# Designing a minibinder for a YdhG-like protein

The target is a bacterial YdhG-like domain-containing protein.

Target sequence: MNSTIPPAKTVDEYIQRYPATVRPVLQKIRKTIKKTAPAAKEVISYNIPGYMYHGVLIYFAAFKNHISVYPAPRGSAVFKKELSVYKGGKGTVQFPIGEPIPFDLITRITQFRLKDNEQRAAAKGKKAGKTLTKAKPVKSK

Starting minibinder: MSSFFDEFFEENFEEYEDAIIDAIFQVADKYGEEVAEELEEYMKKKFGNLENPKQWLRILYYLLSQ

Predicted structure:
């Protein structure tokens, strides 16, 4: 699948390239991530939608039969059992397009990534200086 | 060796992108996100933006095997 067509420059353009049957799911994944991480910068990277917040936060991509989310926290005890039912490599979780997409899981992965990125930035980034204003990892039960 | 690798990935061209992105995030987990970003920039310059997926995967899997 080479490109006679250049890579999409925006996530809107990326989603518009897909069939009308898939676009609503992609928009809902996008909205889920944006609602969960409103301070993240939406980009296109690796020719796919991505989100940056103190480094890489999360990416998603549509393929013929599945949607991939990267990076997948497969090594986390919180997610290990729940993610084990989904295919994908060690850095990926794949959600089949023919099944309901688990938007609540995508929310929880995004929240985990936000907290992890903030903790890493705080531990290393005294010179980078600023922490975004929000930020407290808070409640868990 | 090379022919097994080439044969598998040529048959599964559309999975190359998924595999490359997966491998990049494994490199980030193993070596840190800054290393993975620098490697991506290097590989884009050297091989094009995902236009030579076999070279991308060869380098990424080499690093993951270390």
């Amino acid at each position: 699948m080479n490109s006679t067509i250049p890579p999409a420059k925006t996530v809107d353009e990326y989603i518009q390239r897909y069939p009308a049957t898939v676009r609503p799911v992609l928009q809902k994944i996008r909205k889920t991530i944006k609602k969960t991480a409103p301070a993240a910068k939406e980009v296109i990277s690796y020719n796919i939608p991505g989100y940056m917040y103190h480094g890489v936060l999360i990416y998603f991509a549509a393929f013929k039969n599945h949607i991939s989310v990267y990076p997948a926290p497969r090594g986390s005890a919180v997610f290990k059992k729940e993610l084990s039912v989904y295919k994908g490599g060690k850095g990926t979780v794949q959600f089949p397009i023919g099944e309901p997409i688990p938007f609540d899981l995508i929310t929880r992965i995004t929240q985990f990534r936000l907290k992890d990125n903030e903790q890493r930035a705080a531990a290393k980034g005294k010179k980078a200086g600023k922490t975004l204003t929000k930020a407290k990892p808070v409640k868990s039960k | 060796m090379s022919s097994f690798f080439d044969e598998f990935f040529e048959e599964n061209f559309e999975e190359y992108e998924d595999a490359i992105i997966d491998a990049i995030f494994q490199v980030a987990d193993k070596y840190g996100e800054e290393v993975a970003e620098e490697l991506e920039e290097y590989m884009k310059k050297k091989f094009g933006n995902l236009e030579n997926p076999k070279q991308w995967l060869r380098i990424l899997y080499y690093l993951l095997s270390q």

All structures and binding outcomes here are computed predictions, not measurements.

## Helix 3 and the following loop

The Glu33Leu + Asn49Ser variant is predicted to lose much of its affinity for the target. In the starting binder, Glu33 on helix 3 only grazes the target's Gly55, Val56 and Arg120, while the binder's loop residue Asn49 hydrogen-bonds to target Asn47. Serine may be too short to keep that bond, but the variant has no reliable modelled position, so the cause is unclear.

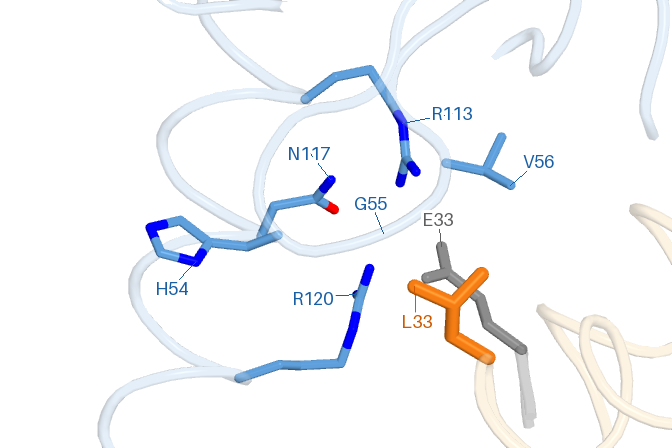
Glu33Leu near target Gly55, Val56 and Arg120, with the old side chain in gray, the new one in orange and target residues in blue. The close-ups each come from a single predicted structure, whose polar contacts are dashed; the discussion ignores those that don't recur across predictions.

## The middle of helix 2

Asp18Trp + Asp22Gln produces far weaker predicted binding. The binder's Asp18 normally hydrogen-bonds to His66, Ser68, Tyr70 and Gln94 on the target's strands, and its Asp22 bonds to the target loop at Gly91 and Thr92. The variant cannot be placed with confidence. Bulky tryptophan is probably a poor substitute for a carboxylate among so many polar groups, and glutamine may overshoot the loop.

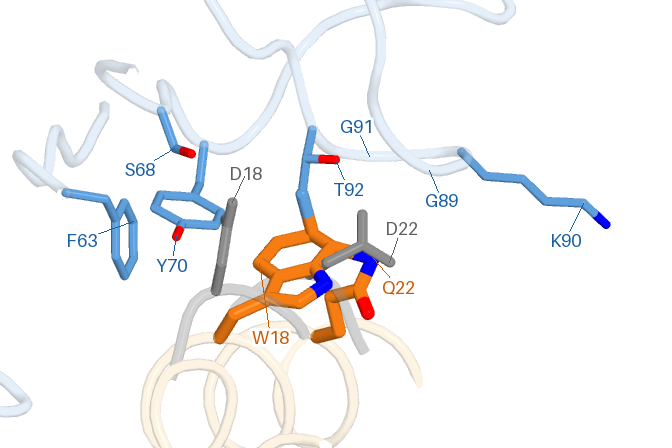
Asp18Trp + Asp22Gln with target Phe63, Ser68, Tyr70 and Thr92.

The binder bearing Ile21Val + Asp22Asn + Phe25Val is expected to stick better than the starting design, and it becomes the running best. Locally, it gives things up. Binder Val21 keeps target Tyr70 but leaves Tyr46 and Ile48, binder Asn22 drops the hydrogen bonds to the loop, and binder Val25 loses target Val56 and Pro71 while keeping Tyr46, Tyr59 and Tyr70.

However, the binder shifts, bringing its Glu17 against target Phe63, its Asp18 against target Tyr70 and its Asp29 into a salt bridge with target Arg113. Smaller side chains may let the whole helix settle better.

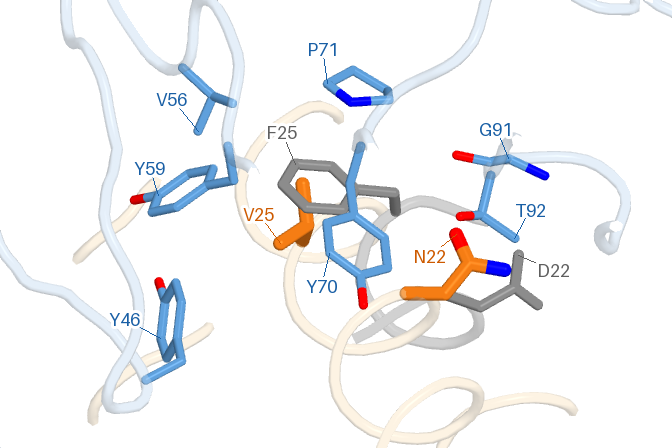
Phe25Val and Asp22Asn with target Tyr46, Tyr59, Tyr70 and Thr92.

Asn22Asp + Glu33Phe, applied to this new binder, yields a looser predicted complex. Binder Asp22 recovers the hydrogen bonds to target Gly91 and Thr92. At binder position 33, phenylalanine stays against target Met52 and adds Val56, but cannot make the hydrogen bond that glutamate now offers target Tyr59. That loss may outweigh the gain at the loop.

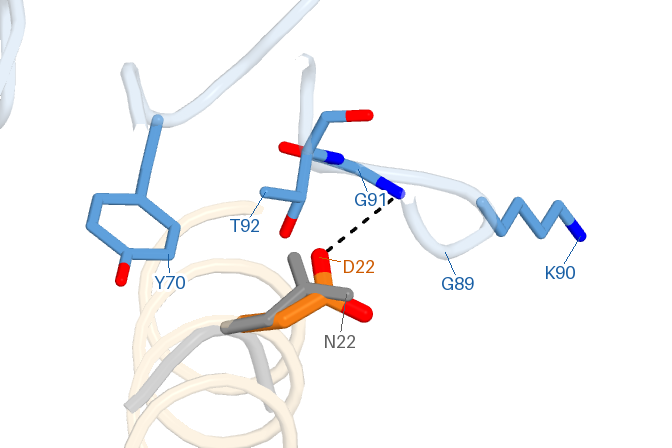
Asn22Asp beside target Tyr70, Gly91 and Thr92.

The Asn22Asp + Val25Phe variant is expected to lose affinity. Binder Asp22 again bonds to the loop, and binder Phe25 reaches target Val56 and Pro71. But the binder moves, separating its Glu17 from target Phe63 and its Asp29 from target Arg113. A richer fit in the middle of the helix seems to cost contacts on either side.

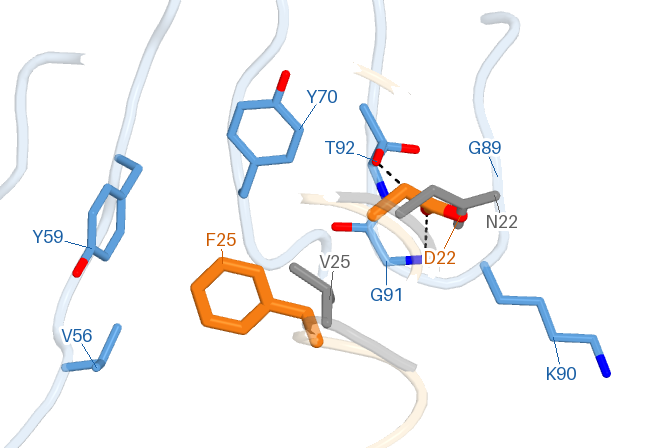
Asn22Asp + Val25Phe near target Val56, Tyr59, Tyr70 and Thr92, with the old binder laid onto the new pose.

What Val21Phe + Val25Phe produces is much weaker computed binding. Both binder valines lie against target Tyr70 in the running best, and no dependable arrangement emerges once they are enlarged. They are about a helical turn apart, so two rings might crowd the same patch.

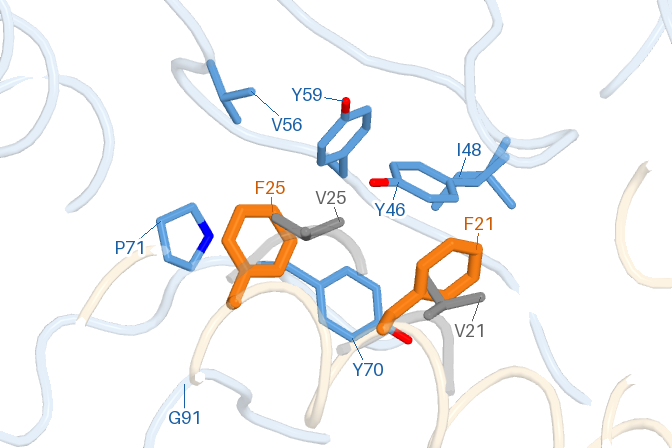
Val21Phe + Val25Phe with target Tyr46, Ile48, Tyr59 and Tyr70.

With Val21Phe + Asn22Asp, the binder is predicted to stick far better than the running best, and both swaps are carried forward. Where valine reached only target Tyr70, the binder's Phe21 also meets target Ile48, Ala61 and Phe63, a nonpolar surface well suited to an aromatic ring. Binder Asp22 adds hydrogen bonds to the target's Gly91 backbone and to Thr92. Neither swap is tested alone, but the comparison with the previous design suggests that the ring fits when binder position 25 stays small.

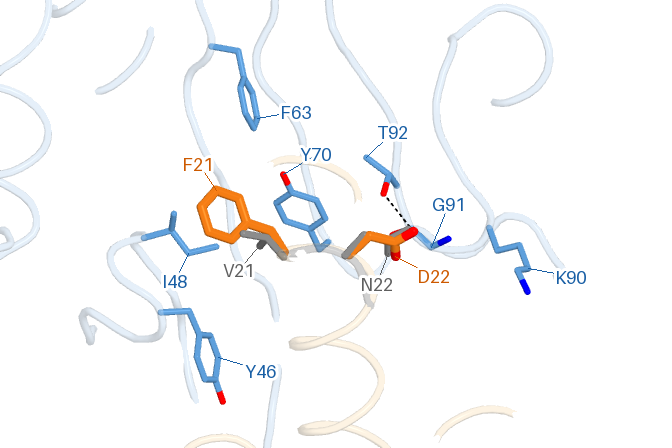
Val21Phe + Asn22Asp with target Ile48, Phe63, Tyr70, Gly91 and Thr92.

## The acidic side chains around the core

Applying Glu17Asp + Asp18Ser + Glu40Asp yields a much looser binder in the prediction. Every swap shortens a contacting side chain: binder Glu17 rests on target Phe63, binder Glu40 on target Tyr46, and binder Asp18 holds the polar cluster around target Ser68. Serine is unlikely to sustain that network, though the new complex is too uncertain to confirm it.

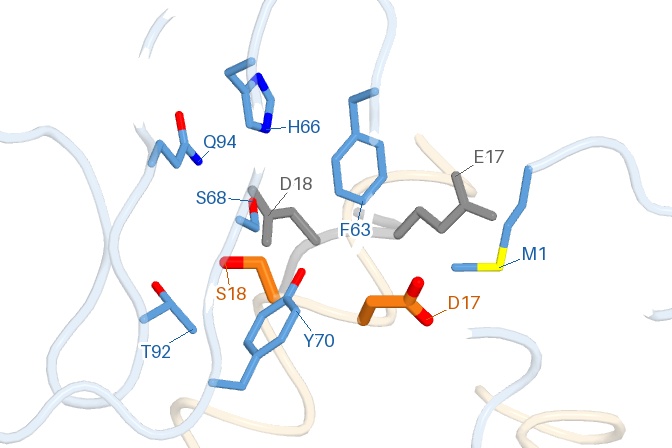
Asp18Ser and Glu17Asp with target Phe63, His66, Ser68, Tyr70 and Gln94.

The Glu14Asp + Lys30Glu variant is computed to lose affinity. Binder Asp14 keeps glutamate's contact with target Phe63 and its hydrogen bond to the backbone of target Lys64, but no longer lies against that lysine. Binder position 30 has no lasting contact either way. Shorter reach or the added negative charge could be responsible, despite a new bond from binder Glu15 to target Gln94.

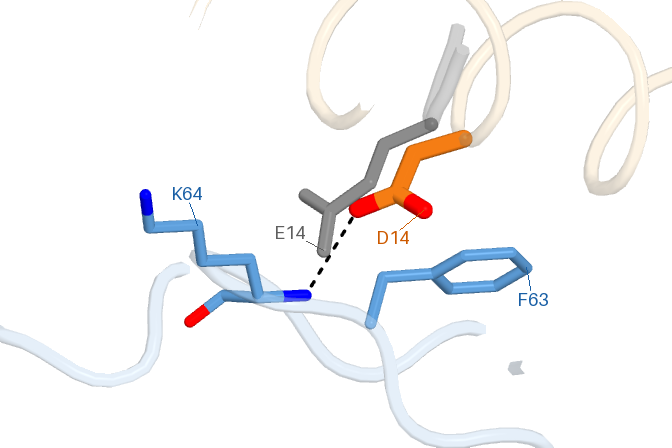
Glu14Asp beside target Phe63 and Lys64.

Glu14Leu + Asp22Thr + Asp29Trp produces far weaker modelled binding. The binder shifts, and its Leu14 leaves target Phe63 and Lys64. Binder Thr22 still bonds to target Thr92 but misses the Gly91 backbone. Binder Trp29 trades salt bridges with target Arg113 and Arg120 for a backbone hydrogen bond to the latter. Each swap removes a carboxylate with a polar partner, so all may contribute.

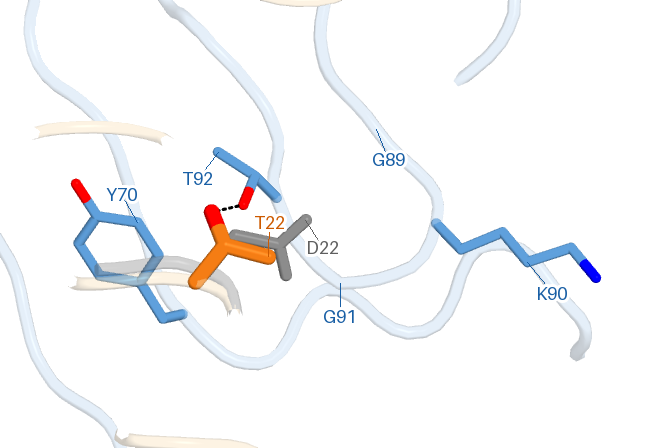
Asp22Thr beside target Tyr70, Gly91 and Thr92.

The binder bearing Ile24Val + Glu33Ala + Glu40Lys is predicted to hold on far worse than the running best. Its residues 24 and 40 still touch target Tyr46, but its Ala33 loses glutamate's contacts with target Met52 and Gly55. Lost packing may matter, as may a less negative binder facing a lysine-rich target, although the contacts alone hardly explain so large a drop.

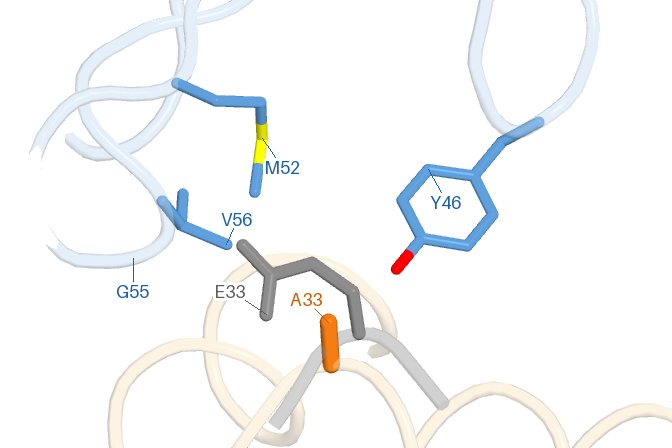
Glu33Ala with target Tyr46, Met52, Gly55 and Val56.

Glu14Pro + Glu37Asp yields a binder expected to be looser. Binder Pro14 sits against target His66, giving up Phe63 and the bond to the Lys64 backbone, and binder Glu17 also leaves target Phe63. New contacts, including a hydrogen bond from binder Asp37 to target Tyr46, apparently do not compensate. Proline's rigid backbone may also disturb this end of helix 2.

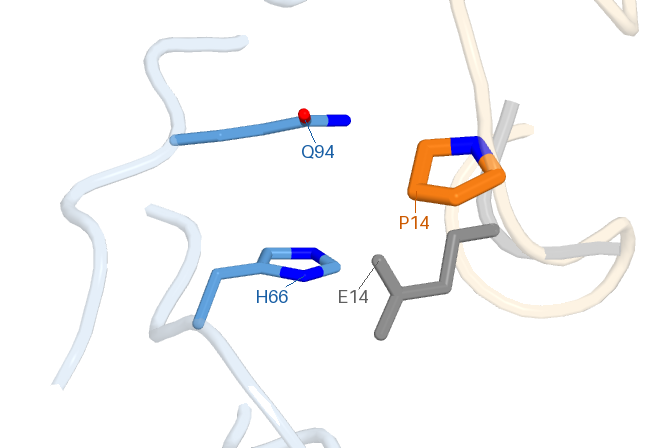
Glu14Pro near target His66 and Gln94, with the old binder laid onto the new pose.

## The hydrophobic core

The Phe21Ile + Val25Phe + Glu37Lys variant is predicted to lose a great deal of affinity. Binder Ile21 keeps target Ile48 and Tyr70 but misses Ala61 and Phe63, while binder Phe25 adds target Tyr46 and Val56. The binder's Lys37 finds no steady partner, and its Asp29 loses the salt bridge to target Arg113. Moving the ring one turn along the helix appears to be a poor trade.

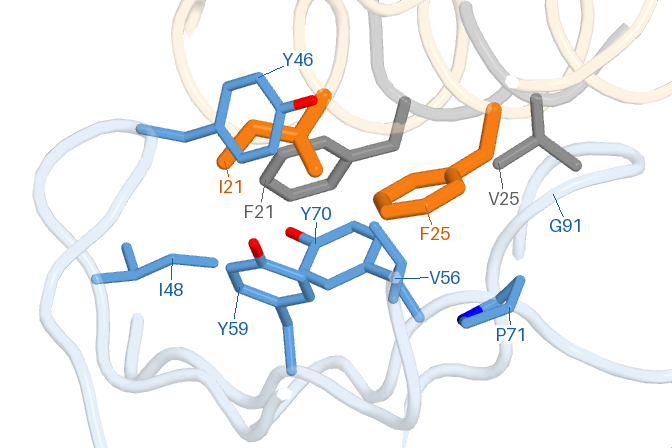
Phe21Ile and Val25Phe among target Tyr46, Ile48, Val56 and Tyr70, with the old binder laid onto the new pose.

What Phe21Val + Ile24Phe gives is much weaker predicted binding. Binder Val21 retains only target Tyr70, leaving Ile48, Ala61 and Phe63. Binder Phe24 lies against target Tyr46, as isoleucine did, and finds nothing more. A ring here seemingly cannot replace the one removed from position 21.

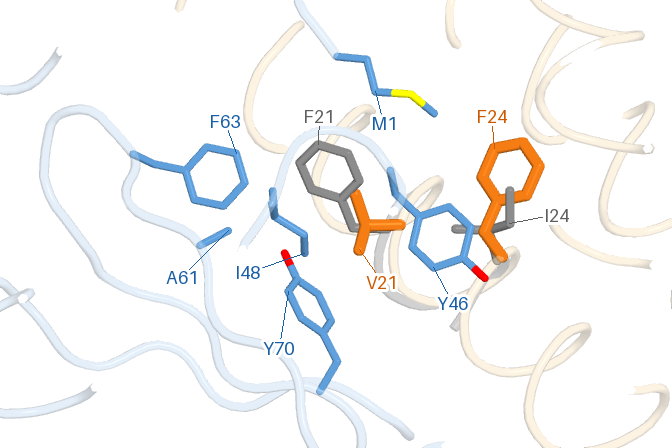
Phe21Val + Ile24Phe with target Tyr46, Ile48, Ala61, Phe63 and Tyr70.

## The flanks at target Phe63 and Tyr46

Carrying Glu17Asp + Ala36Met + Glu37Gln, the binder is expected to stick far worse than the running best. Its Asp17 still meets target Phe63, but its Met36 only brushes target Tyr46, where alanine sat snugly, and its Gln37 makes no stable contact. The binder shifts, drawing its Phe21 off target Ala61 and loosening the packing of its Asp18 and Asp22 against target Tyr70. Extra bulk at position 36 may be displacing the helices.

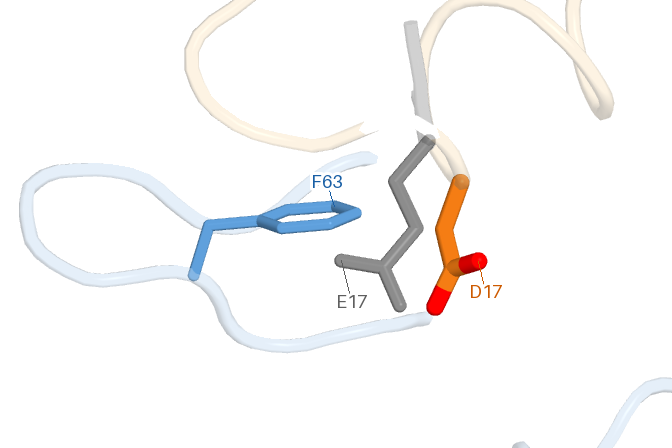
Glu17Asp beside target Phe63.

Glu14Asp + Ala36Glu, applied to the running best, yields a far looser modelled complex. This time binder Asp14 loses target Lys64 altogether, and binder residue 36 moves from target Tyr46 to Val56. In the altered pose, binder Phe21 leaves target Ala61 and Phe63, and binder Asp29 approaches the like charge of target Asp116. Glu14Asp appeared earlier with a smaller penalty, which casts suspicion on Ala36Glu without isolating it.

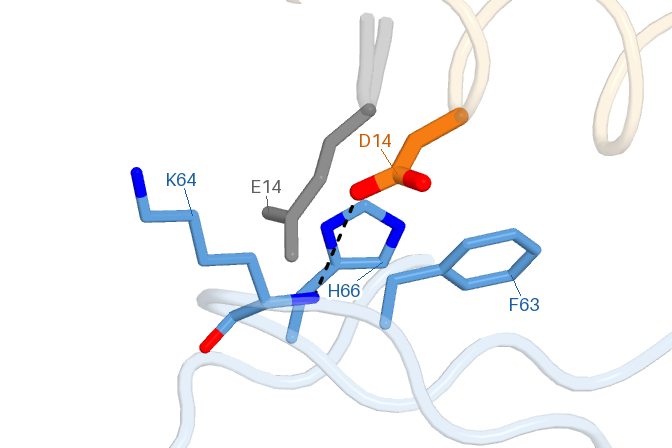
Glu14Asp with target Phe63, Lys64 and His66.

The Glu17Arg + Ile24Phe + Ala28Glu variant is computed to lose affinity sharply. In the running best, binder Glu17 contacts target Phe63, binder Ile24 contacts target Tyr46, and binder Ala28 skims target Tyr46 and Val56. Every replacement is larger, so crowding is plausible, but there is no trustworthy bound structure to check.

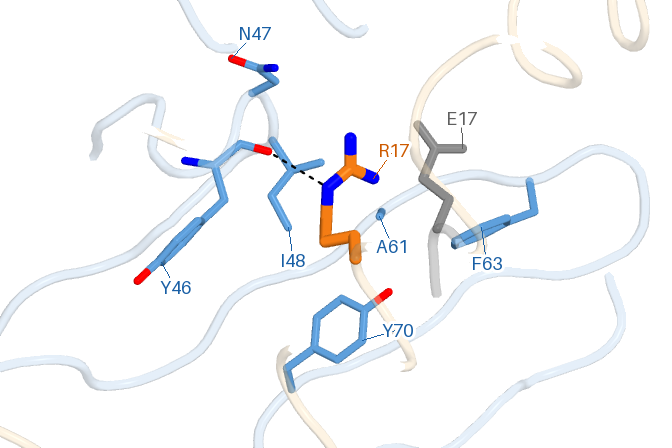
Glu17Arg with target Tyr46, Ile48 and Phe63.

Gln26Met + Ala36Val produces far weaker expected binding. Binder Gln26 only lightly touches target Lys90 and Gly91, whereas binder Ala36 sits directly against target Tyr46. Valine is bulkier than alanine and less comfortable in a helix, which may matter here. The variant's placement is uncertain, so this remains a guess.

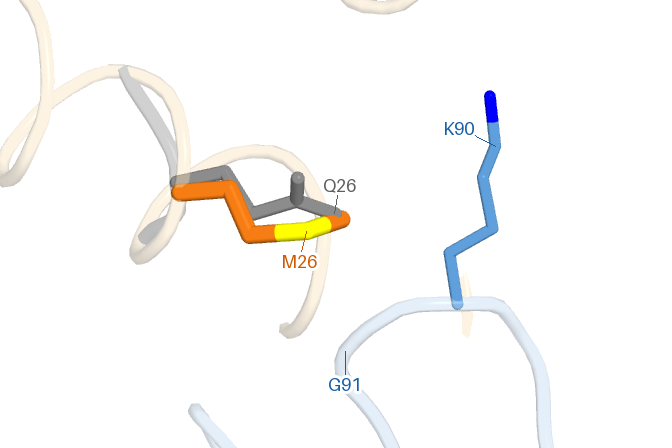
Gln26Met near target Lys90 and Gly91, with the variant laid onto the earlier design's pose.

The binder bearing Glu14Tyr + Ile24Met is predicted to stick worse than the running best. Its Met24 preserves the contact with target Tyr46, but the binder moves and its Tyr14 finds no lasting partner. Losing glutamate's hold on target Phe63 and Lys64 is a likely contributor.

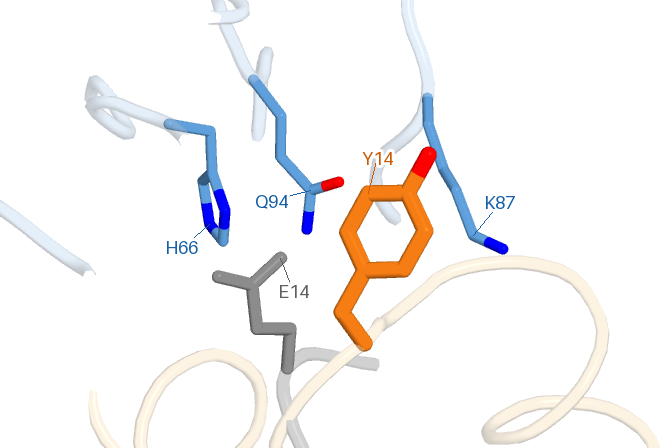
Glu14Tyr near target His66, Lys87 and Gln94, with the old binder laid onto the new pose.

## The whole interface

The best design overall is the one reached with Val21Phe + Asn22Asp. Because position 22 returns to aspartate, it differs from the start only by Ile21Phe + Phe25Val. It is predicted to bind far better than the start, with a confidently modelled interface.

Final sequence: MSSFFDEFFEENFEEYEDAIFDAIVQVADKYGEEVAEELEEYMKKKFGNLENPKQWLRILYYLLSQ

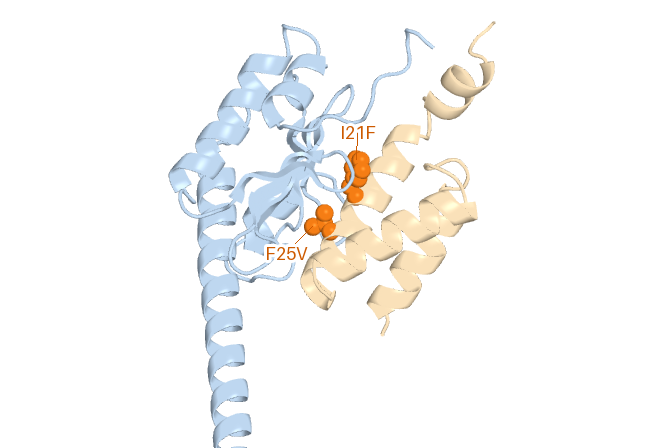
The final complex, with the target in pale blue, the binder in pale orange and the side chains that differ from the start as orange spheres.

The predictions favor a helix with one well-placed aromatic ring. Binder Phe21 covers target Ile48, Ala61, Phe63 and Tyr70, while a small hydrophobic residue, binder Val25, meets target Tyr59 and Tyr70. Target Tyr46 is met by the binder's branched Ile24, compact Ala36 and long Glu40.

Around that core, they favor acidic side chains of the appropriate length. Binder Asp18 bonds to target His66, Ser68, Tyr70 and Gln94, binder Asp22 to the target's Gly91 and Thr92, and binder Asp29 to target Arg113 and Arg120. Glutamates provide longer reach: binder Glu10 pairs with target Lys64, binder Glu14 bonds to that lysine's backbone, binder Glu17 rests on target Phe63, and binder Glu33 on target Met52 and Gly55.

The predictions argue against phenylalanine at binder position 25, anything larger than alanine at 36, and replacing Glu14, Asp18 or Phe21. Since the swaps come in combinations, these preferences are inferences. They also caution against judging a swap by its local contacts, because a gain in one place can come with a shift that breaks contacts along the rest of the helix.